# Minibinder substitutions on the strand surface of TsaE

The binder covers a surface of β-strands and neighboring loops on TsaE, a tRNA threonylcarbamoyladenosine biosynthesis protein from Ferroacidibacillus organovorans. All structures and effects described here come from computation, and none from experiment.

Target sequence: MTESITMRTEGQKERVTQRGLTLWLTGAEETMRLGRSFGNVAARGSVLLMRGGLGAGKTTFVRGFAEGLDCREDVQSPTFTYVLEYLSGRLPLYHLDLYRLADEAVGELDWLDEYLFGEGVAVVEWSEYLGGYAPEDALFIHFMASEERDRRLVTISAAGHTACEVFAAWVSEWSS

Starting binder, 68 residues: SSEELLDEAKEVLEENGDDLDDETKEELIEILKELIEEGRLPPDPEDLDRSQLREFFEFYIEIARIQQ

The predicted pose of the binder on its target:
Amino acid sequence: MTESITMRTEGQKERVTQRGLTLWLTGAEETMRLGRSFGNVAARGSVLLMRGGLGAGKTTFVRGFAEGLDCREDVQSPTFTYVLEYLSGRLPLYHLDLYRLADEAVGELDWLDEYLFGEGVAVVEWSEYLGGYAPEDALFIHFMASEERDRRLVTISAAGHTACEVFAAWVSEWSS
Amino acid sequence: SSEELLDEAKEVLEENGDDLDDETKEELIEILKELIEEGRLPPDPEDLDRSQLREFFEFYIEIARIQQ
């Protein structure tokens, strides 16, 4: 029997948003379900900052997220283009992949502003490469693959007004 | 043990937290202490090696960095 850490989060919003919640997920379908649950509750202006190594489940999460937004497009990896936009769902989805920023002396990063501070939802893979450009109002999601049992350890935290509201809504969605 | 987990977190913070002010470091340690004592962090530490535990703590350090 697969045991996951369900969210028996206390009703203290500040503790939940800053302390995070950790889940064990088995296989791609559970990662898709996690993504979908966030897509179902995503709010305008939300930013999801994701980190984790290759194969840890980030793009699978985004596929689920897009399904939760009712996007009709097939999600692709934007590693080579930095950004892909999916406009067919409930909210505009901006799927960013910053992997290539690790080795490039890209100039100013202010082109990110329309995605990170815009009216849609930004989901950022390899978000650690944002550095000082990372928004303070965001959901923070860390994916860590485990070789045993094809499991993923996923930690979710939130800070800022919009992110904390999305986190609280997600807790209700995930628990139902 | 909870004491060993907290000591590891403090070590990671000392190694990776030079750009955090002292107040932020103290707040982060209290948050991690509470999570460890409540059994919420890390879940099933027997399933994680030391490198993974340190990566887990680095995630919280980065959040604190963004928030200070």
């Amino acid at each position: 029997m697969t045991e996951s850490i369900t969210m028996r989060t206390e009703g203290q919003k500040e503790r939940v948003t800053q302390r995070g919640l950790t889940l064990w997920l088995t296989g791609a379908e559970e990662t898709m379900r996690l993504g979908r649950s966030f897509g179902n509750v995503a709010a305008r202006g939300s930013v999801l900052l994701m980190r984790g190594g290759l194969g840890a489940g980030k793009t699978t999460f985004v596929r689920g997220f897009a399904e939760g937004l009712d996007c009709r497009e097939d999600v692709q990896s934007p590693t080579f283009t930095y950004v892909l936009e999916y406009l067919s769902g409930r909210l505009p989805l901006y799927h960013l992949d910053l992997y290539r920023l690790a080795d490039e002396a890209v100039g100013e990063l202010d082109w990110l502003d329309e995605y990170l501070f815009g009216e849609g939802v930004a989901v950022v893979e390899w978000s650690e490469y944002l550095g000082g450009y990372a928004p303070e109002d965001a959901l923070f999601i860390h994916f860590m693959a485990s070789e045993e049992r094809d499991r993923r350890l996923v930690t979710i935290s939130a800070a800022g007004h919009t992110a904390c509201e999305v986190f609280a809504a997600w807790v209700s969605e995930w628990s139902s | 043990s909870s004491e060993e987990l907290l000591d590891e977190a403090k070590e990671v913070l000392e190694e990776n937290g030079d750009d955090l002010d002292d107040e932020t470091k103290e707040e982060l340690i209290e948050i991690l202490k509470e999570l460890i004592e409540e059994g919420r962090l890390p879940p099933d530490p027997e399933d994680l090696d030391r490198s993974q535990l340190r990566e887990f703590f680095e995630f919280y350090i980065e959040i604190a960095r963004i928030q200070q």

The binder's third helix lies across target F140, H142, M144 and T155. The loop before it covers target T22, W24 and L153, and the second helix meets target R19. Below, residues belong to the binder unless marked as the target's.

## 1. Positions 27, 59 and 62

Changing E to Y at position 27, F to I at position 59 and E to R at position 62 is expected to hurt greatly. No reliable bound arrangement emerges. In helix 3, F59 lies against target R51, F140, I141, H142 and T155, a patch that isoleucine may fill poorly. R62 could also repel target R51, whereas position 27 has no stable contact to lose.

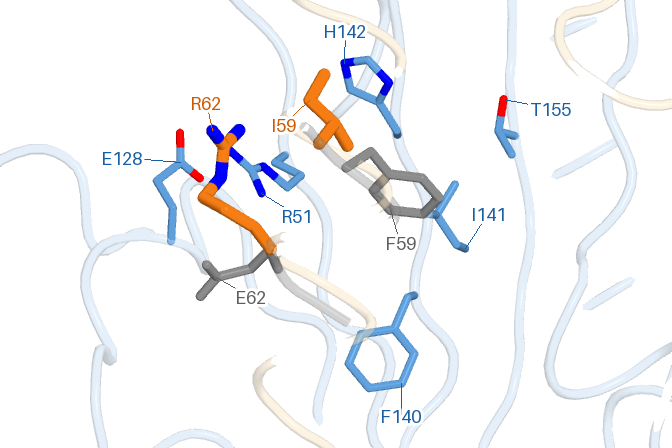
F to I at position 59 and E to R at position 62 on the earlier pose, with old side chains gray, new ones orange, and target residues including R51, F140 and H142 blue. Only one of the repeated predictions is pictured each time, with dashes for its possible hydrogen bonds; the description keeps to bonds found in a majority of the models.

## 2. Positions 58, 60 and 66

This mutant combines E to H at position 58, Y to F at position 60 and I to T at position 66, all in helix 3. It is expected to hurt badly, and its placement is uncertain. Phenylalanine lacks the hydroxyl for Y60's hydrogen bond to the target R19 backbone. Threonine offers less nonpolar surface where I66 meets target A134, E136 and F140, while E58 only grazes target R51.

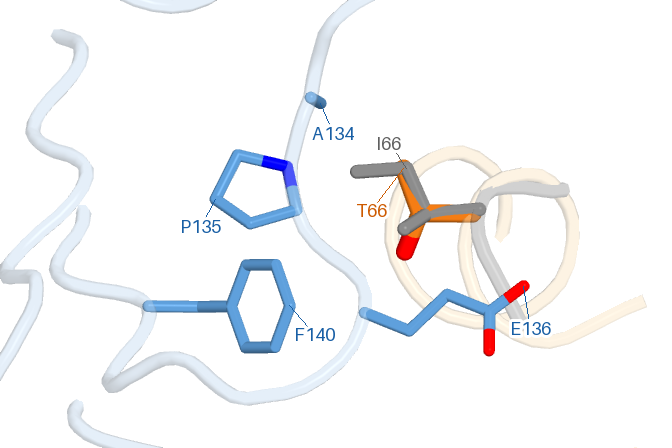
I to T at position 66, overlaid on the earlier pose beside target A134, E136 and F140.

## 3. Positions 2, 52 and 67

Together, S to A at position 2, Q to F at position 52 and Q to R at position 67 are expected to hurt severely. The complex cannot be modelled with confidence. S2 has no lasting contact, but Q52 touches target M144, and Q67 hydrogen-bonds to the target E136 backbone beside target A159. Larger side chains may fit poorly at either end of helix 3.

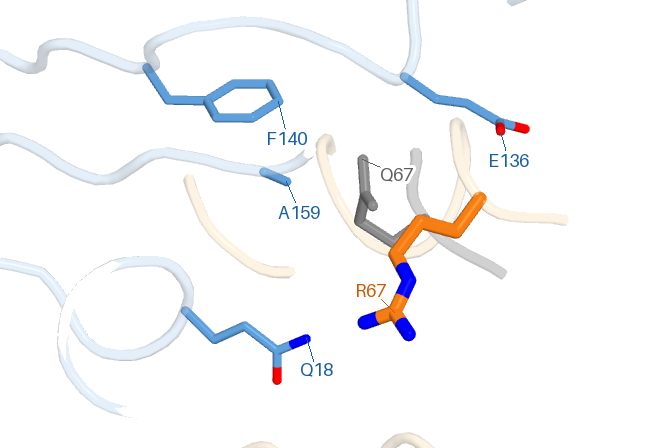
Q to R at position 67, overlaid on the earlier pose near target E136 and A159.

## 4. Positions 31, 35 and 60

Substituting I to L at position 31, L to M at position 35 and Y to F at position 60 is expected to help, and all three carry forward. The binder shifts, with L31 settling against target R19 and M35 against target G20. F60 keeps its contact with target T155 but loses the hydrogen bond to target R19, which therefore seems dispensable.

Elsewhere, D47 reaches target W24 and Q52 hydrogen-bonds to the target A145 backbone, while E34 loses its salt bridge to target R19. The gain cannot be assigned to one substitution.

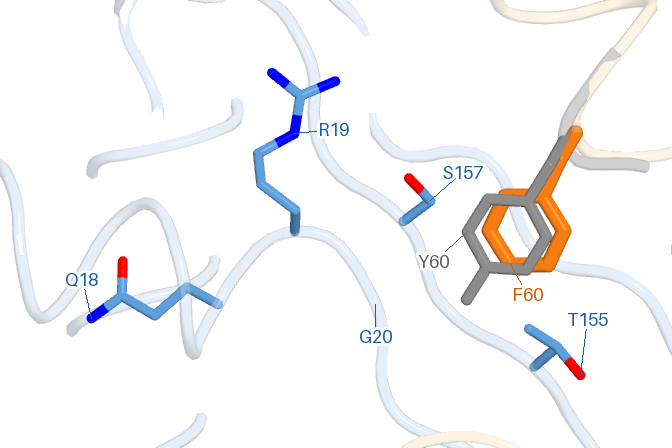
Y to F at position 60, with target R19, T155 and S157.

## 5. Positions 38, 58 and 63

The substitutions are E to S at position 38, E to I at position 58 and I to A at position 63. They are expected to hurt greatly, leaving no dependable model of the complex. Neither glutamate has much contact to lose, but I63 rests on target F140. Alanine is probably too short to cover that ring.

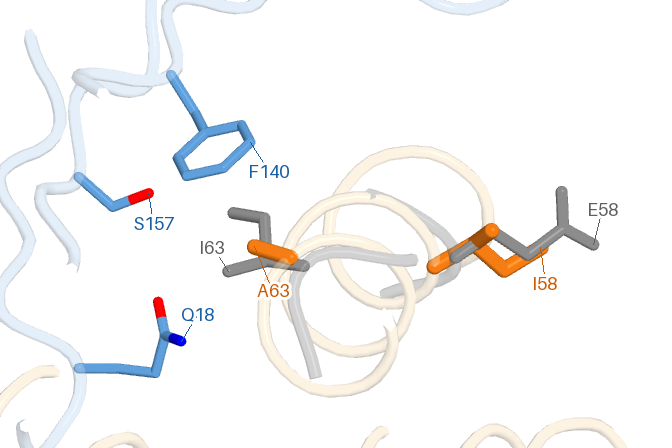
I to A at position 63 and E to I at position 58 on the earlier pose, with target Q18, F140 and S157.

## 6. Positions 40, 56 and 62

Changing R to F at position 40, F to M at position 56 and E to D at position 62 is expected to help, making this the best design so far. In the loop, F40 gives up arginine's contacts with target T17 and G20 to lie on target L21, a natural partner for a nonpolar ring. Its backbone still pairs with that of target T22.

The binder shifts again. M56 touches target T22 where F56 touched target T155, and salt bridges link D62 to target R51 and D47 to target R151. Any of these may contribute.

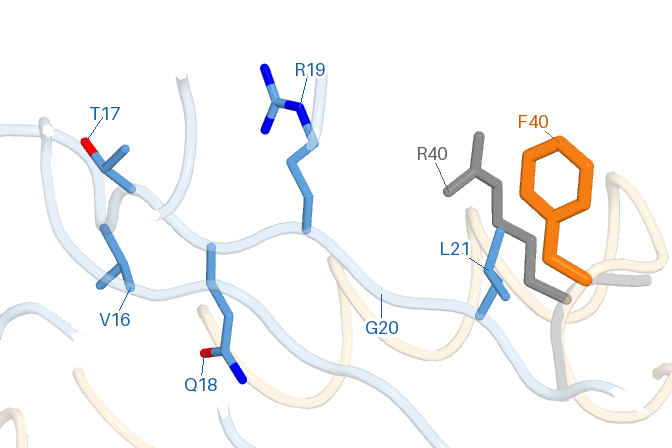
R to F at position 40, with target T17, G20 and L21.

## 7. Positions 31, 35 and 60

This mutant has L to Q at position 31, M to Y at position 35 and F to W at position 60, a set expected to hurt considerably. Polar Q31 only brushes target Q18, on which L31 rested. Y35 trades contact with target G20 for a hydrogen bond to the target Q18 backbone, and W60 also reaches that residue. F40 loses target L21, so the larger rings may disturb nearby nonpolar packing.

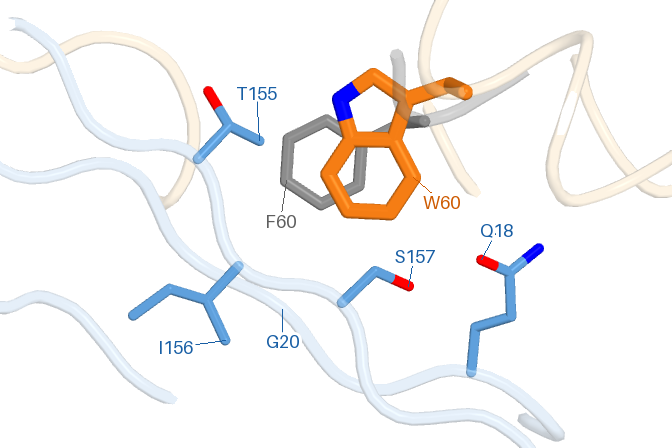
F to W at position 60, with target Q18, T155 and S157.

## 8. Positions 23 and 49

Pairing E to L at position 23 with D to E at position 49 is expected to hurt. Position 23 has no stable contact in either form. D49 sits near the like charge of target E147, and E49 keeps that charge while grazing it. The binder moves, and although F40 gains other contacts, its backbone pairing with target T22 breaks. L31 and M35 also leave target Q18 and G20. These losses may explain the decline, but the cause of the movement is unclear.

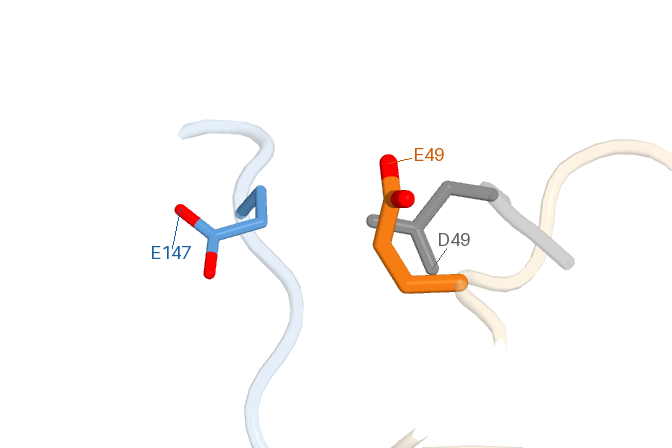
D to E at position 49, beside target E147.

## 9. Positions 48 and 62

Substituting L to F at position 48 and D to E at position 62 is expected to help greatly, and both are kept. Loop residue F48 lies on target L153, whereas leucine touched both target W24 and L153. E62 retains the salt bridge to target R51. Helix 2 gains contacts, E27 with target R15, L31 with target R19 and M35 with target L21. The ring may seat the loop in a way that benefits this helix, though its own contacts do not explain so large a gain.

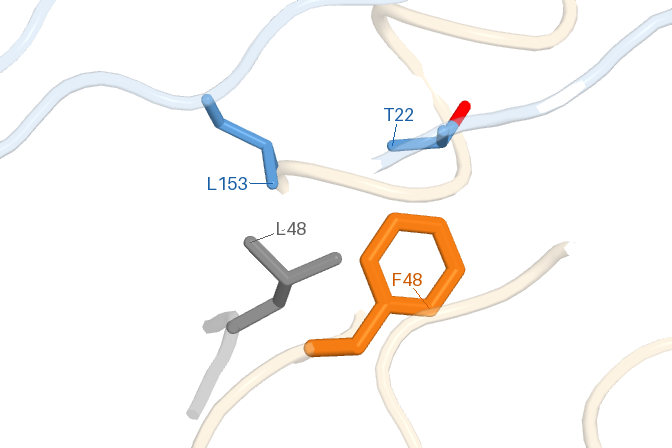
L to F at position 48, with the old binder overlaid on the new pose beside target T22 and L153.

## 10. Positions 10 and 62

With K to E at position 10 and E to D at position 62, little change is expected, and neither is kept. Position 10, in helix 1, makes no lasting contact. Either acid at position 62 pairs with target R51, although F40 loses target M1 here. This points to F48 as the likelier source of the previous gain.

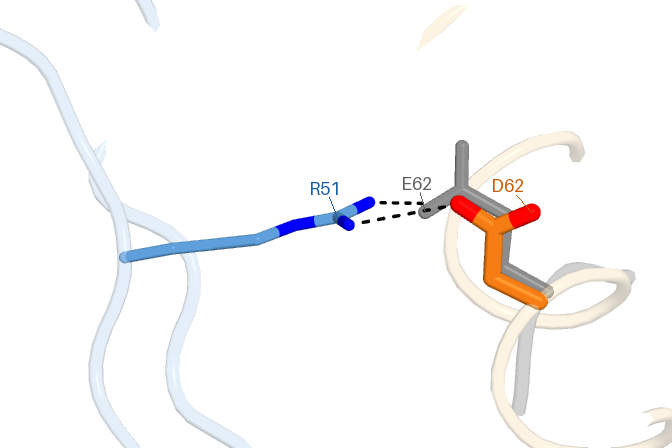
E to D at position 62, beside target R51.

## 11. Positions 10, 48 and 58

Combining K to E at position 10, F to M at position 48 and E to R at position 58 is expected to hurt. Positions 10 and 58 have no steady partner before or after. M48 keeps target L153 and adds target T22, so extra contact is no guarantee of improvement. A rigid ring may support the loop better than flexible methionine, but the charge reversal at position 58 could also matter.

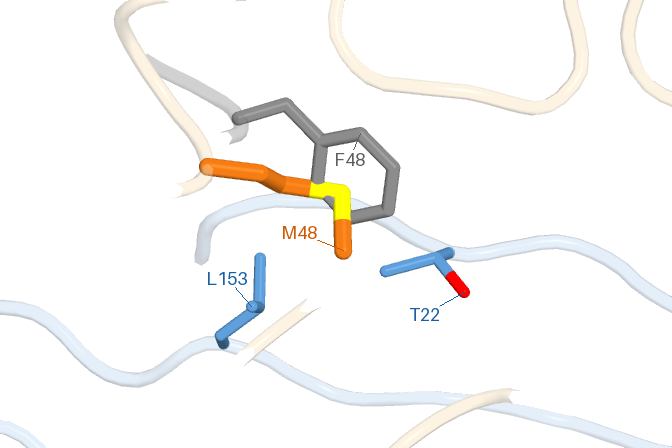
F to M at position 48, with target T22 and L153.

## 12. Positions 23, 59 and 63

This mutant introduces E to W at position 23, F to M at position 59 and I to L at position 63. These are expected to hurt severely, and no convincing placement results. In the best design so far, E23 forms a salt bridge with target R15, which tryptophan cannot make. The other substitutions keep nonpolar character around target F140 but alter shape, which may matter too.

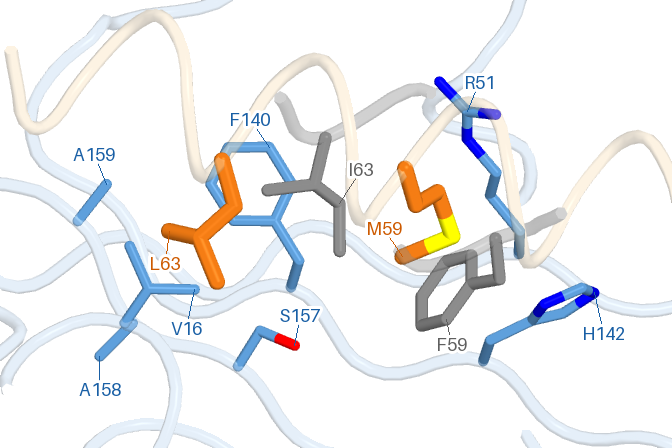
F to M at position 59 and I to L at position 63 on the earlier pose, with target R51, F140 and H142.

## 13. Positions 47 and 62

Exchanging D to E at position 47 and E to D at position 62 is expected to be roughly neutral, so the best design so far stands. E47 preserves the loop's contacts with target W24 and its salt bridge to target R151, adding a hydrogen bond to the tryptophan. D62 still pairs with target R51. Charge appears to count for more than length at both sites.

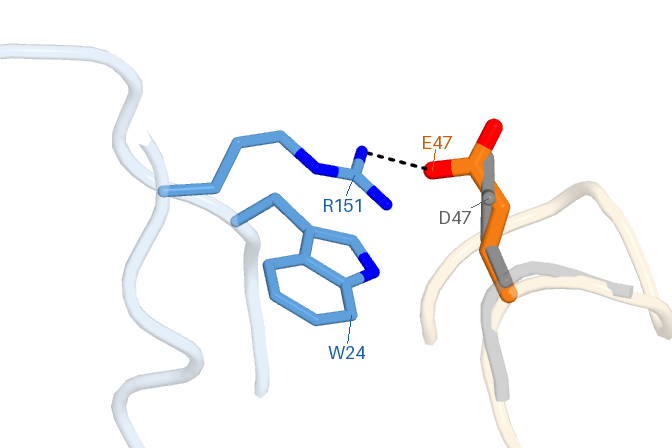
D to E at position 47, with target W24 and R151.

## 14. Positions 42, 59 and 63

Changing P to I at position 42, F to Y at position 59 and I to Y at position 63 is expected to hurt badly. The bound position is unresolved. P42 sits on target T22 and W24 and may stiffen the loop. The tyrosines add bulk and hydroxyl groups around target F140, where there may be little room for either.

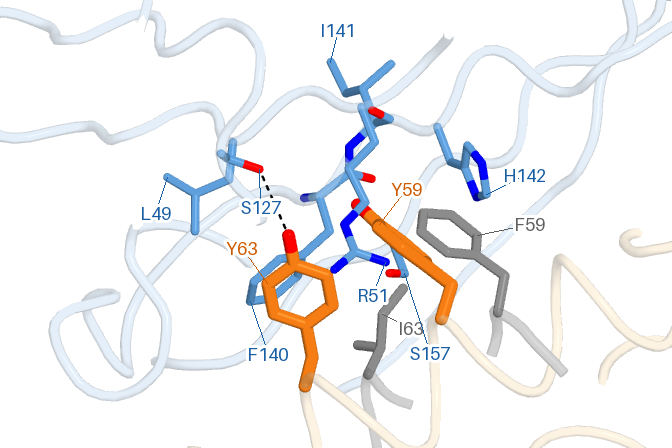
F to Y at position 59 and I to Y at position 63 on the earlier pose, with target R51, F140 and H142.

## 15. Positions 23 and 55

Together, E to F at position 23 and E to Q at position 55 are expected to hurt greatly. The mutant cannot be placed reliably. F23 cannot form the salt bridge to target R15, and neutral Q55 may be a poorer hydrogen-bond partner for target H142. The two effects cannot be separated.

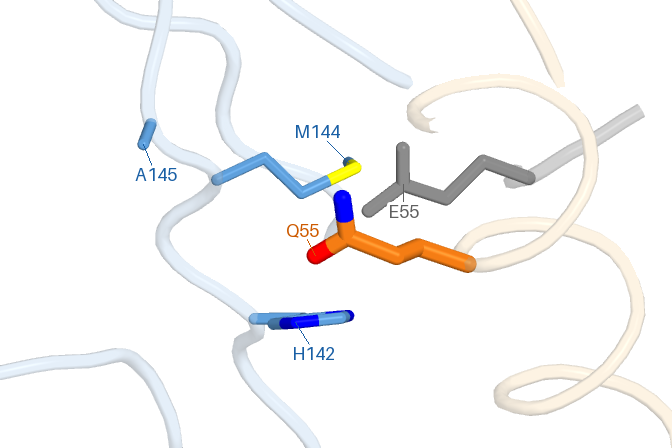
E to Q at position 55, overlaid on the earlier pose near target H142 and M144.

## What the predictions favor

The best design overall is mutant 9: SSEELLDEAKEVLEENGDDLDDETKEELIELLKEMIEEGFLPPDPEDFDRSQLREMFEFFIEIARIQQ

It differs from the start by L31, M35, F40, F48, M56 and F60, and is predicted to be far better, with a confidently modelled interface.

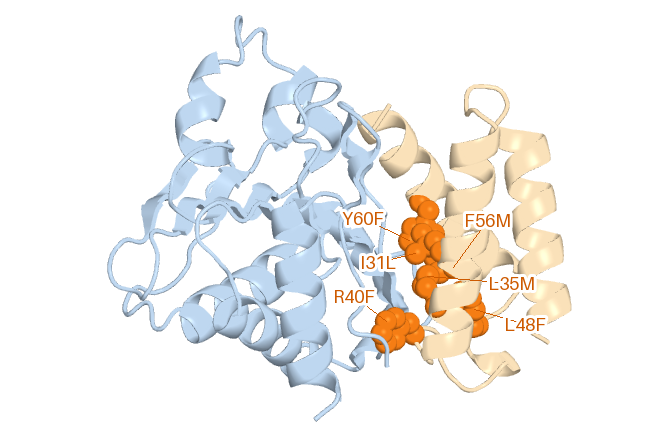
The whole final complex, with the target pale blue, the binder pale orange and side chains that differ from the start as orange spheres.

The predictions favor a nonpolar face on helix 3, with F59, I63 and I66 around target F140, and M56 and F60 on target T155. In the loop, they favor phenylalanine at position 40, against target L21, F167 and V171, and at position 48, against target L153. On helix 2, the aliphatic L31 and M35 cover target Q18 through L21.

Around this core, acids meet target arginines: E23 and E27 at target R15, position 47 at target R151 and position 62 at target R51. The last two accept either D or E. E55 and Q67 supply hydrogen bonds to target H142 and the target E136 backbone.

The predictions disfavor mutants that reshape F59, I63 or I66, remove the acid at position 23, 55 or 62, enlarge Q52 and Q67, or put larger rings at positions 35 and 60. Each of these substitutions comes with others, so its individual cost remains an inference.